# Nanobody variants against bacterial small ribosomal subunit protein uS8

Target uS8 sequence: MMTDPIADMLTRIRNAHLALHKEVSVPSSKMKEAIAAILKQEGYVDDVTVEDRNINIQLKYFKGKPAIEGLKRMSKPGRRVYVGAHEIPRVQNGLGICILSTSHGVLAGDKAHQMKVGGELLCEIW

Starting nanobody, numbered sequentially along the chain: QVQLVESGGGMVQPGGSLRLSCAASGFAFEIFLMSWVRRAPGKGPEWVSYIGVDGSHTDYADSVKGRFTISRDNAKNTLYLQMNSLKPEDTALYYCARGFGIYGLSDLDIWGQGTQVTVSS

In silico complex, binder last:
């Protein structure tokens, strides 16, 4: 099994966007499903469907360019990153989001801040 | 298929109790925040309660605080709402919902069909 499945997901999305694919498939896991759901909720992808083994993501383009401009893995195996509610970063000065794993669930950073919870900083999307 | 199915509604006298259940399927229930929302006759939706993934982080609308208790059983993919000391104003269609926050109904992306609770003498 790969050592950082979240990094693999982000890399597959990045590569699919660079190739201008309409969709990308990633192996399913509970954490990846939650991240994909947030990407859809926040408007970064057009649709997400989950089959038994795969998450299928319909990639979003705006005027011919990827809606996702960048993806950055933050907390990694061997070097975890945790932030309190007041330490949640403002990605790209508020133009992007971060995604946290919290005691309330997997949340976008602005929702975690509003709920006054911190957690493990999984990734940043812009 | 992602699905939320509520049950446990019914008719009850003021002061009575009911326990609502919501069976979840088709998604990893244990990693999502869950909420109860209600819609009274002639009114818009009102958030009732949420529960975090570990079951220890909860909150309630002021109108139900102290009377309602939200809980979840992640092994059974089931969300619960224990409703005590029911009042006629609690009469509503109660929905189970999956969400990504509690500060707007737009934070809820999957809803059940609802279960009717009627409180009258």
């Amino acid at each position: 099994m790969m050592t950082d499945p979240i990094a693999d997901m982000l890399t597959r999305i990045r590569n699919a966007h660079l190739a201008l694919h309409k969709e990308v498939s990633v192996p399913s896991s509970k954490m990846k499903e939650a991240i994909a759901a947030i990407l859809k909720q926040e408007g970064y992808v057009d649709d997400v469907t989950v089959e038994d083994r795969n998450i299928n993501i319909q990639l979003k383009y705006f005027k011919g360019k990827p809606a996702i401009e960048g993806l950055k893995r933050m907390s990694k195996p061997g070097r975890r990153v945790y932030v309190g509610a007041h330490e949640i970063p403002r990605v790209q000065n508020g133009l992007g989001i971060c995604i946290l794993s919290t005691s309330h669930g997997v949340l976008a950073g602005d929702k975690a801040h509003q709920m006054k919870v911190g957690g493990e900083l999984l990734c940043e999307i812009w | 298929q992602v699905q939320l199915v509520e049950s446990g509604g019914g008719m009850v006298q003021p002061g009575g109790s009911l326990r609502l259940s919501c069976a979840a399927s088709g998604f990893a229930f244990e990693i999502f925040l869950m909420s109860w929302v209600r819609r009274a006759p002639g009114k818009g939706p009102e958030w009732v309660s949420y529960i975090g993934v570990d079951g220890s982080h909860t909150d309630y609308a002021d109108s139900v605080k102290g009377r309602f208790t939200i809980s979840r059983d992640n092994a059974k993919n089931t969300l619960y709402l224990q409703m005590n000391s029911l009042k006629p104003e609690d009469t509503a269609l109660y929905y189970c919902a999956r969400g990504f926050g509690i500060y707007g109904l737009s934070d809820l992306d999957i809803w059940g069909q609802g279960t009717q609770v009627t409180v009258s003498s």

All structures and binding effects described here are computed, and confirming them would take experiments.

## CDR contacts with the target's helices and loop

The first variant carries Phe100Tyr in the nanobody's CDR3, where phenylalanine rests against target Ala37, Ile38 and Gln41. It ranks lower than the starting design, which is retained. No reliable bound arrangement emerges, but the added hydroxyl may be hard to accommodate on this largely nonpolar patch.

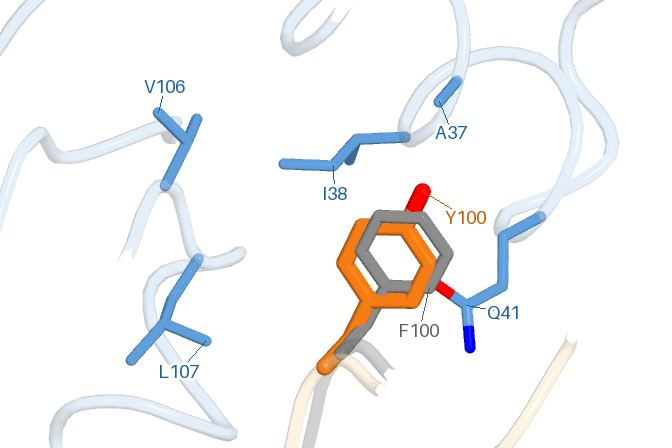
Phe100Tyr near target Ala37, Ile38 and Gln41, with the old side chain gray, the new one orange and target residues blue. In every panel, a dashed line is a polar contact in that particular model; some don't hold up in repeat predictions, and the text doesn't count them.

Ala28Glu and His57Met together replace a CDR1 alanine touching target Lys30 and a CDR2 histidine that hydrogen-bonds to target Ser103 and contacts His104. The predicted effect is negative. The binder's placement is uncertain, and neither mutation can be blamed individually.

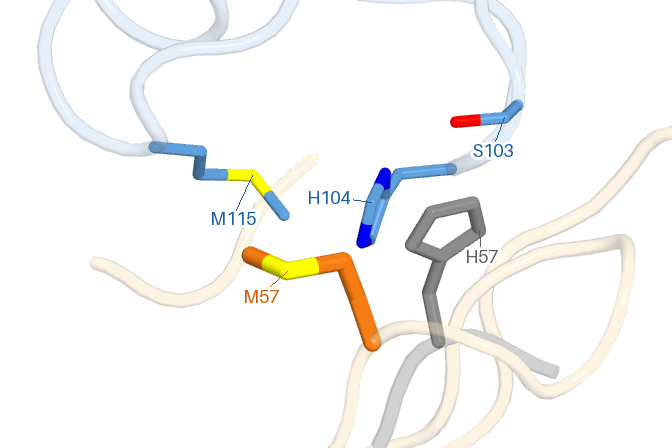
His57Met near target Ser103, His104 and Met115.

Ile31Arg puts a positive charge where isoleucine lies against target Lys30. The mutation is expected to reduce affinity. Its contacts cannot be assigned, although repulsion between arginine and that lysine is a plausible cause.

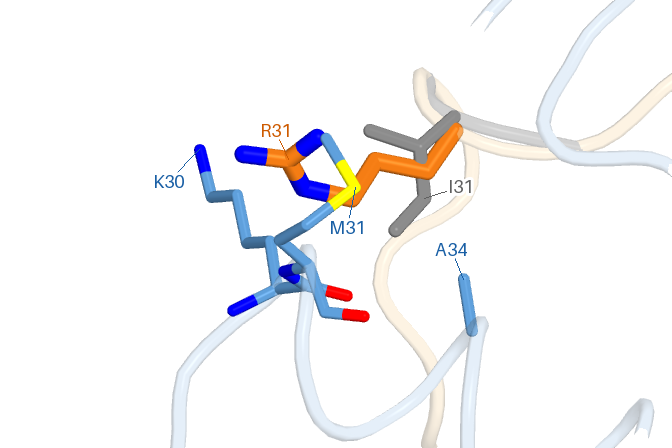
Ile31Arg, overlaid on the earlier pose, near target Lys30, Met31 and Ala34.

Phe32Val and Tyr103His change two aromatic residues: the phenylalanine touches target Ala34, while the tyrosine contacts target Gln114 and Met115 and hydrogen-bonds to the Gln114 backbone. The modelled interface deteriorates. The smaller side chains may cover less surface, but there is no dependable structure and their effects are not separated.

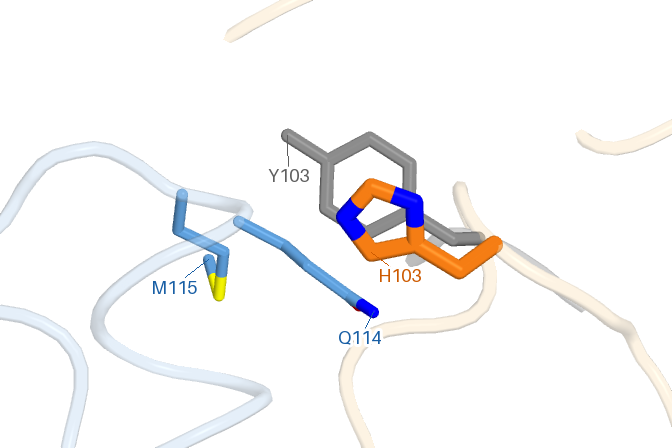
Tyr103His, overlaid on the earlier pose, near target Gln114 and Met115.

Ile31Leu exchanges the isoleucine beside target Lys30 for its isomer. This is predicted to boost binding, and the variant becomes the best design so far. Leucine keeps the Lys30 contact, reaches target Met31 and forms a main-chain hydrogen bond with target Val106. Moving the branch point away from the backbone probably lets CDR1 settle closer while the side chain stays hydrophobic.

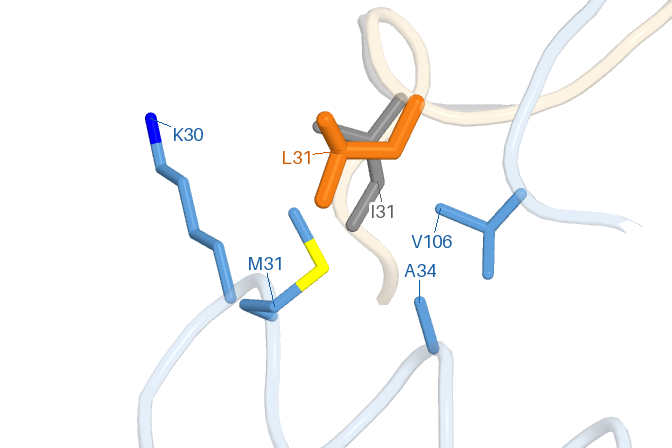
Ile31Leu near target Lys30, Met31, Ala34 and Val106.

On this Leu31 background, Leu33Ala and Phe100Ala shorten two side chains. The leucine contacts target His104 and Met115 and shares a backbone hydrogen bond with His104, while the phenylalanine covers target Ala37, Ile38 and Gln41. The variant ranks far lower and is dropped. It cannot be placed reliably, and the combined loss of hydrophobic packing is a likely reason.

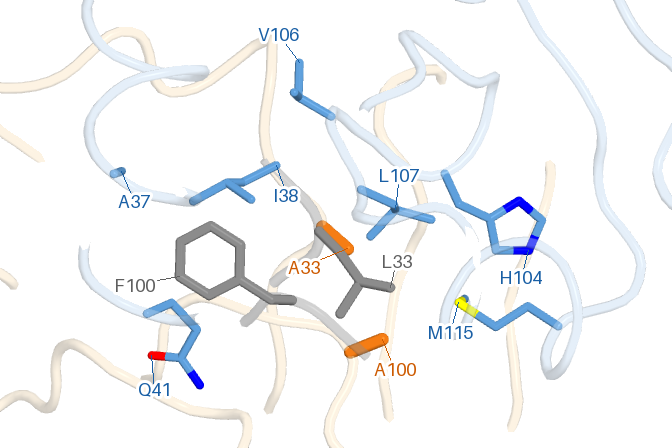
Leu33Ala and Phe100Ala, overlaid on the earlier pose, near target Ala37, Ile38, Gln41, His104 and Met115.

## CDR2 and CDR3 in and around the contact surface

Ser56Arg and Gly104Asn alter two binder residues that have no persistent contact with the target. The modelled interface improves, and both mutations join Leu31 in the best design so far. Neither new residue engages the target steadily. Elsewhere, binder Val53 gains a backbone hydrogen bond with target His104, and binder Asp54 gains one with target Ser103, along with packing. Binder Tyr50 and Tyr103 lose contact with target Met115. An indirect change in loop shape may explain the gain, which cannot be credited to either mutation alone.

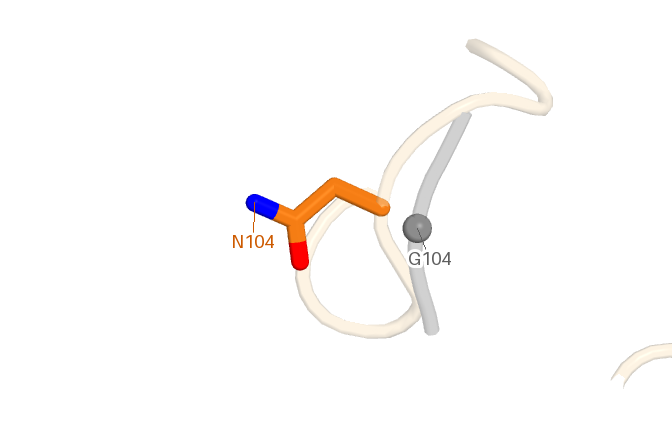
Binder Gly104Asn, with no target residue near enough to show.

His57Asp and Phe100Val replace the histidine against target His104 and the ring against target Ala37, Ile38 and Gln41. The pair is expected to reduce affinity sharply. With no trustworthy bound structure, the cause could be the new charge, the smaller hydrophobic group or both.

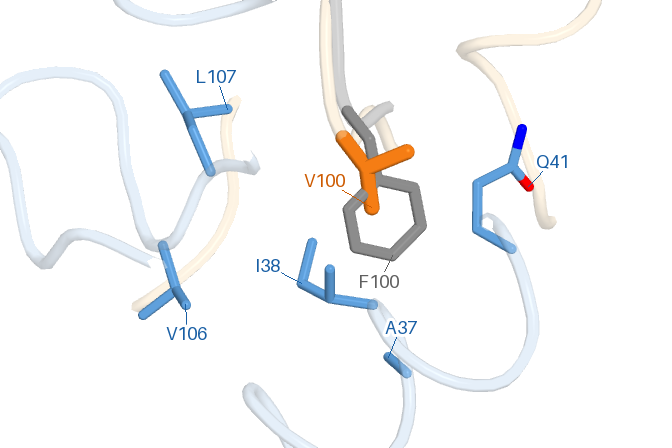
Phe100Val near target Ala37, Ile38 and Gln41.

Phe100Trp enlarges the ring that meets target Ala37, Ile38 and Gln41. Its predicted effect is strongly negative. Tryptophan touches the same residues, but the backbone hydrogen bond between binder Val53 and target His104 disappears. The extra bulk may shift the nanobody enough to disturb CDR2.

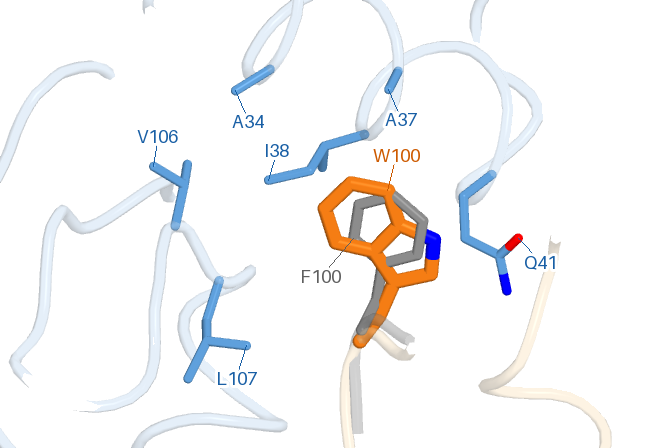
Phe100Trp near target Ala34, Ala37, Ile38 and Gln41.

Tyr103Gln replaces a ring that now touches only target Gln114. The ranking is essentially unchanged, so tyrosine stays. Glutamine hydrogen-bonds to Gln114, suggesting that a polar contact can substitute for aromatic packing here.

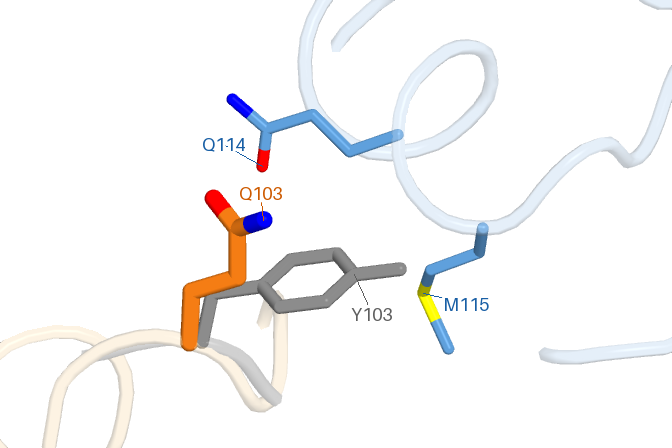
Tyr103Gln near target Gln114 and Met115.

Asp107Asn neutralizes a CDR3 residue that lies against target Lys111 and forms a salt bridge with it. The mutation is predicted to diminish binding greatly. The new contacts are uncertain, but because asparagine is almost the same size as aspartate, the lost charge is the likeliest cause.

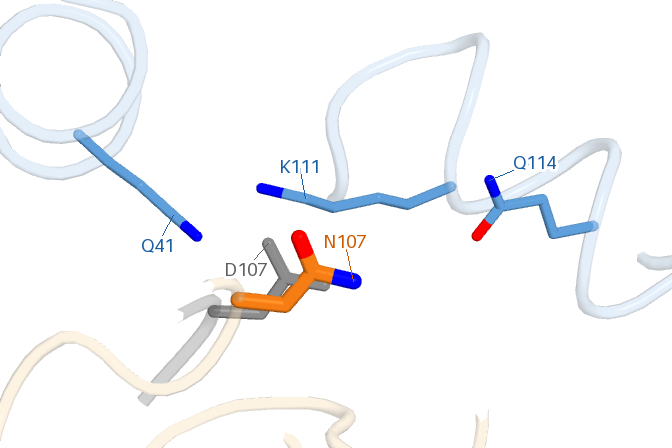
Asp107Asn near target Gln41, Lys111 and Gln114.

## The target's Ser103–Gly105 loop and neighbouring helices

Val53Ala trims a CDR2 residue that packs against target Ser103, His104 and Gly105 and makes backbone hydrogen bonds with the serine and histidine. It is expected to enhance affinity, and Ala53 enters the best design so far. The packing is lost while the hydrogen bonds remain. A small side chain may let the two backbones pair with less strain.

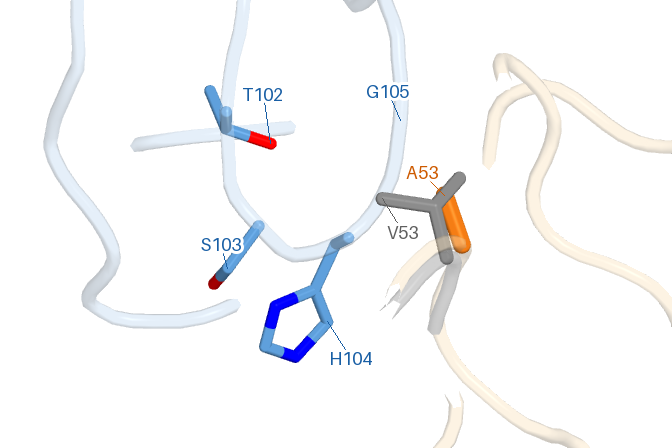
Val53Ala near target Thr102, Ser103, His104 and Gly105.

Ala53Gln lengthens this alanine, whose contacts are its backbone bonds to target Ser103 and His104. The modelled interface deteriorates markedly. Glutamine keeps those bonds, adds one to the backbone of target Thr102 and packs along Ser103 to Gly105. These contacts do not explain the result, though crowding or the cost of burying a polar group might.

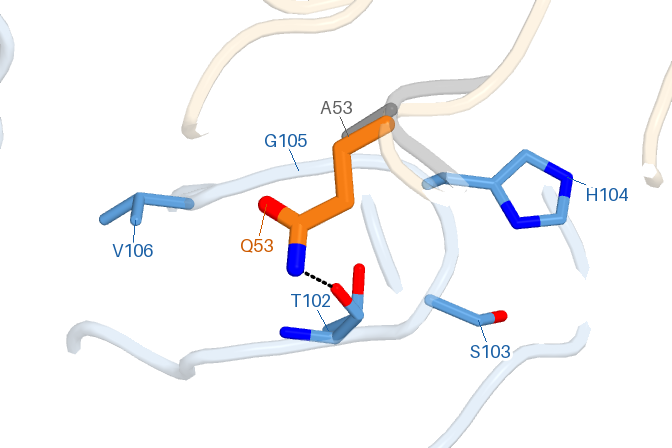
Ala53Gln near target Thr102 through Val106.

Gly101Tyr adds a ring where a CDR3 glycine only grazes target Lys111 and Met115. This variant ranks much lower. Tyrosine finds no lasting partner. Binder Glu30, Leu31 and Tyr50 gain packing against target Lys30, Ala34 and Met115, respectively, but binder Phe100 loses target Ala37 and Ile38, and binder Ala53 loses its bond to target Ser103. Glycine probably permits the loop shape that seats Phe100.

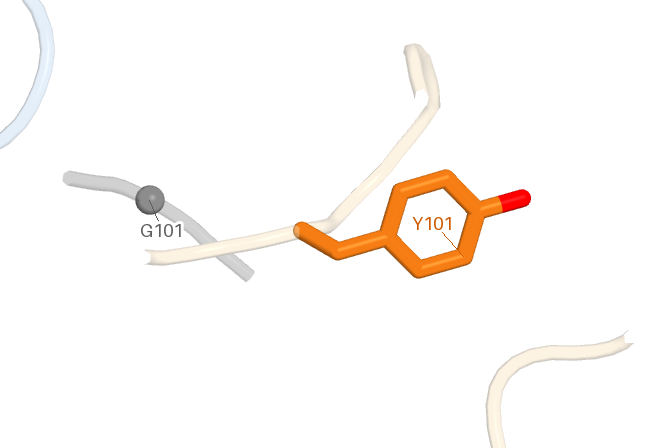
Gly101Tyr, with the earlier binder overlaid on the new pose and no target residue near enough to show.

Ala53His places a ring on the residue whose backbone pairs with target Ser103 and His104. A large reduction in affinity is expected. Histidine packs along the target loop and hydrogen-bonds to the Thr102 backbone, but loses the bond to Ser103. Binder Asp54 also loses its contacts with target Ser103, and binder Leu31 no longer reaches target Met31. As with glutamine, the side chain appears too large for this position.

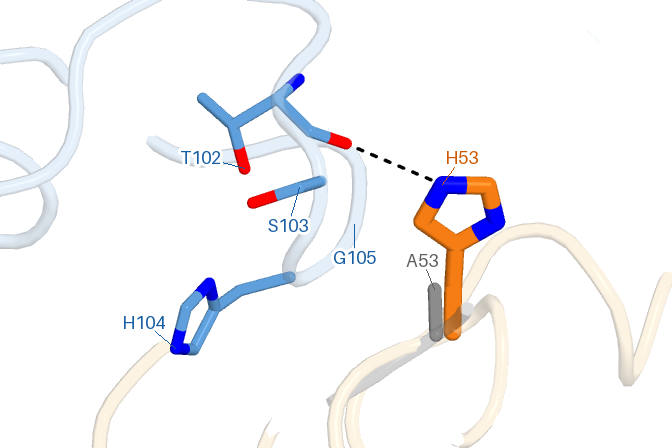
Ala53His near target Thr102 through Gly105.

Ile102Val shortens a CDR3 side chain resting on target Met115. The predicted effect is about neutral, and isoleucine is retained. Valine makes the same contact, so the extra carbon seems to contribute little.

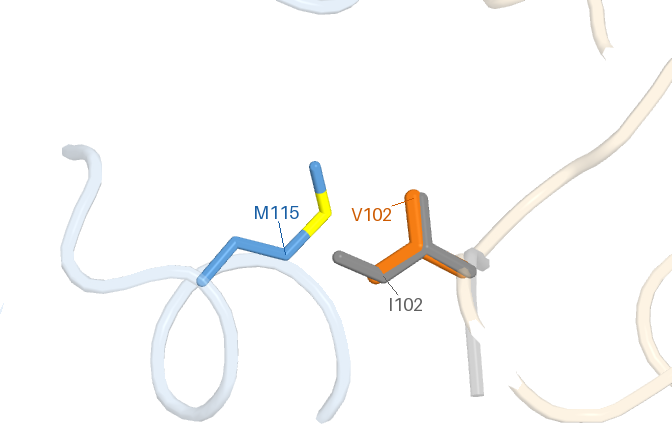
Ile102Val beside target Met115.

Phe100Ile substitutes a branched aliphatic group for the ring spanning target Ala37, Ile38 and Gln41. It is predicted to diminish binding substantially. Isoleucine reaches only Gln41, although binder Tyr50 regains target Met115 and binder Tyr103 regains its bond to the backbone of target Gln114. Hydrophobicity alone seems insufficient, and the series at position 100 suggests that this patch suits the size and shape of a plain phenyl ring.

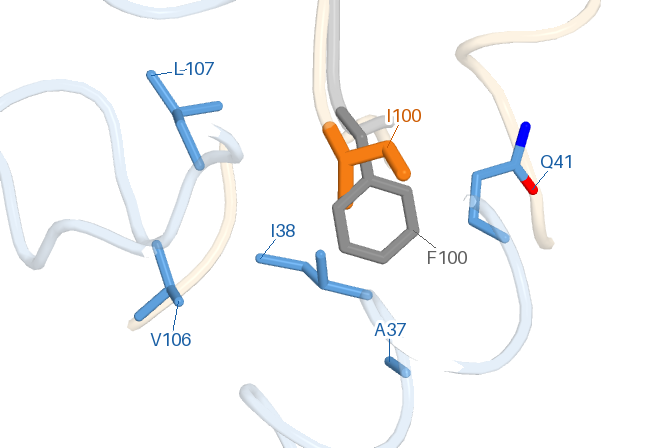
Phe100Ile near target Ala37, Ile38 and Gln41.

Tyr50Leu replaces a CDR2 residue that both hydrogen-bonds to and leans against target His104. The variant ranks far lower than the best design so far. Leucine makes no stable target contact, and binder Ile102 loses target Met115, while binder Ala53 gains packing against His104. Leucine probably lacks both the reach and the polar tip needed to hold this histidine.

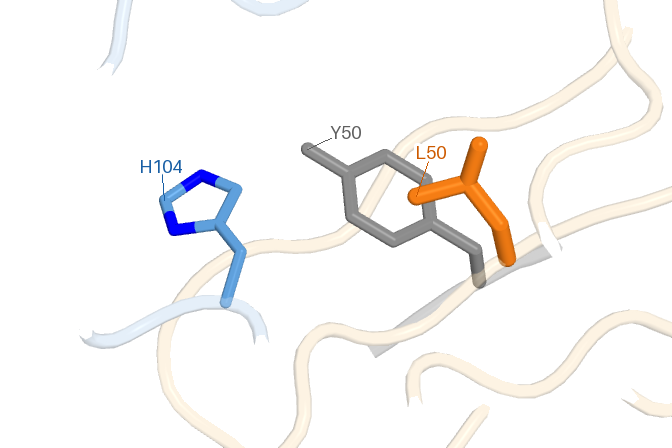
Tyr50Leu beside target His104.

## The interface as a whole

The best design overall carries Ile31Leu, Val53Ala, Ser56Arg and Gly104Asn. It ranks far higher than the starting nanobody, and its interface is predicted with confidence.

Final sequence: QVQLVESGGGMVQPGGSLRLSCAASGFAFELFLMSWVRRAPGKGPEWVSYIGADGRHTDYADSVKGRFTISRDNAKNTLYLQMNSLKPEDTALYYCARGFGIYNLSDLDIWGQGTQVTVSS

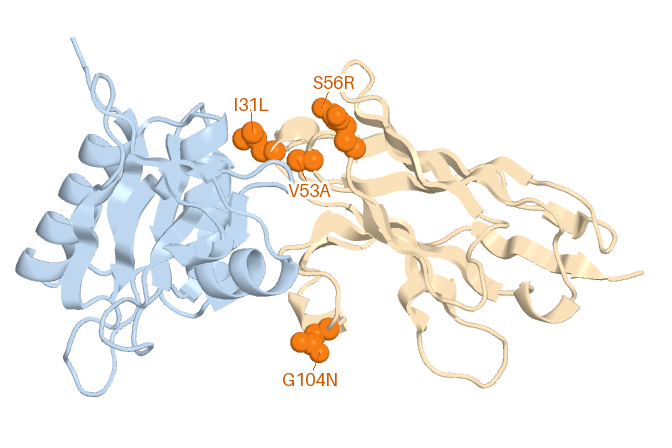
The final complex, with the target pale blue, the binder pale orange and side chains that differ from the start as orange spheres.

Against the target's helices, the predictions favor phenylalanine at binder position 100 to cover Ala37, Ile38 and Gln41, leucine at 31 to meet Lys30 and Met31, and negatively charged aspartate at 107 to pair with Lys111. At the target's loop, they favor tyrosine at binder position 50 to hold His104 and a small alanine at 53, whose backbone bonds to Ser103 and His104. The final model also pairs binder Glu30 with target Lys30 and packs binder Phe32, Leu33 and His57 against the target, though no variant isolates their contributions.

Binder positions 102 and 103 tolerate valine and glutamine, respectively, and the Arg56 and Asn104 pair is favored despite lacking steady contacts. The predictions argue against arginine at 31, leucine at 50, bulk at 53 or 101, replacing the phenyl ring at 100 and neutralizing 107. On this surface, they appear to reward a close fit with intact backbone hydrogen bonds more than added side-chain contacts.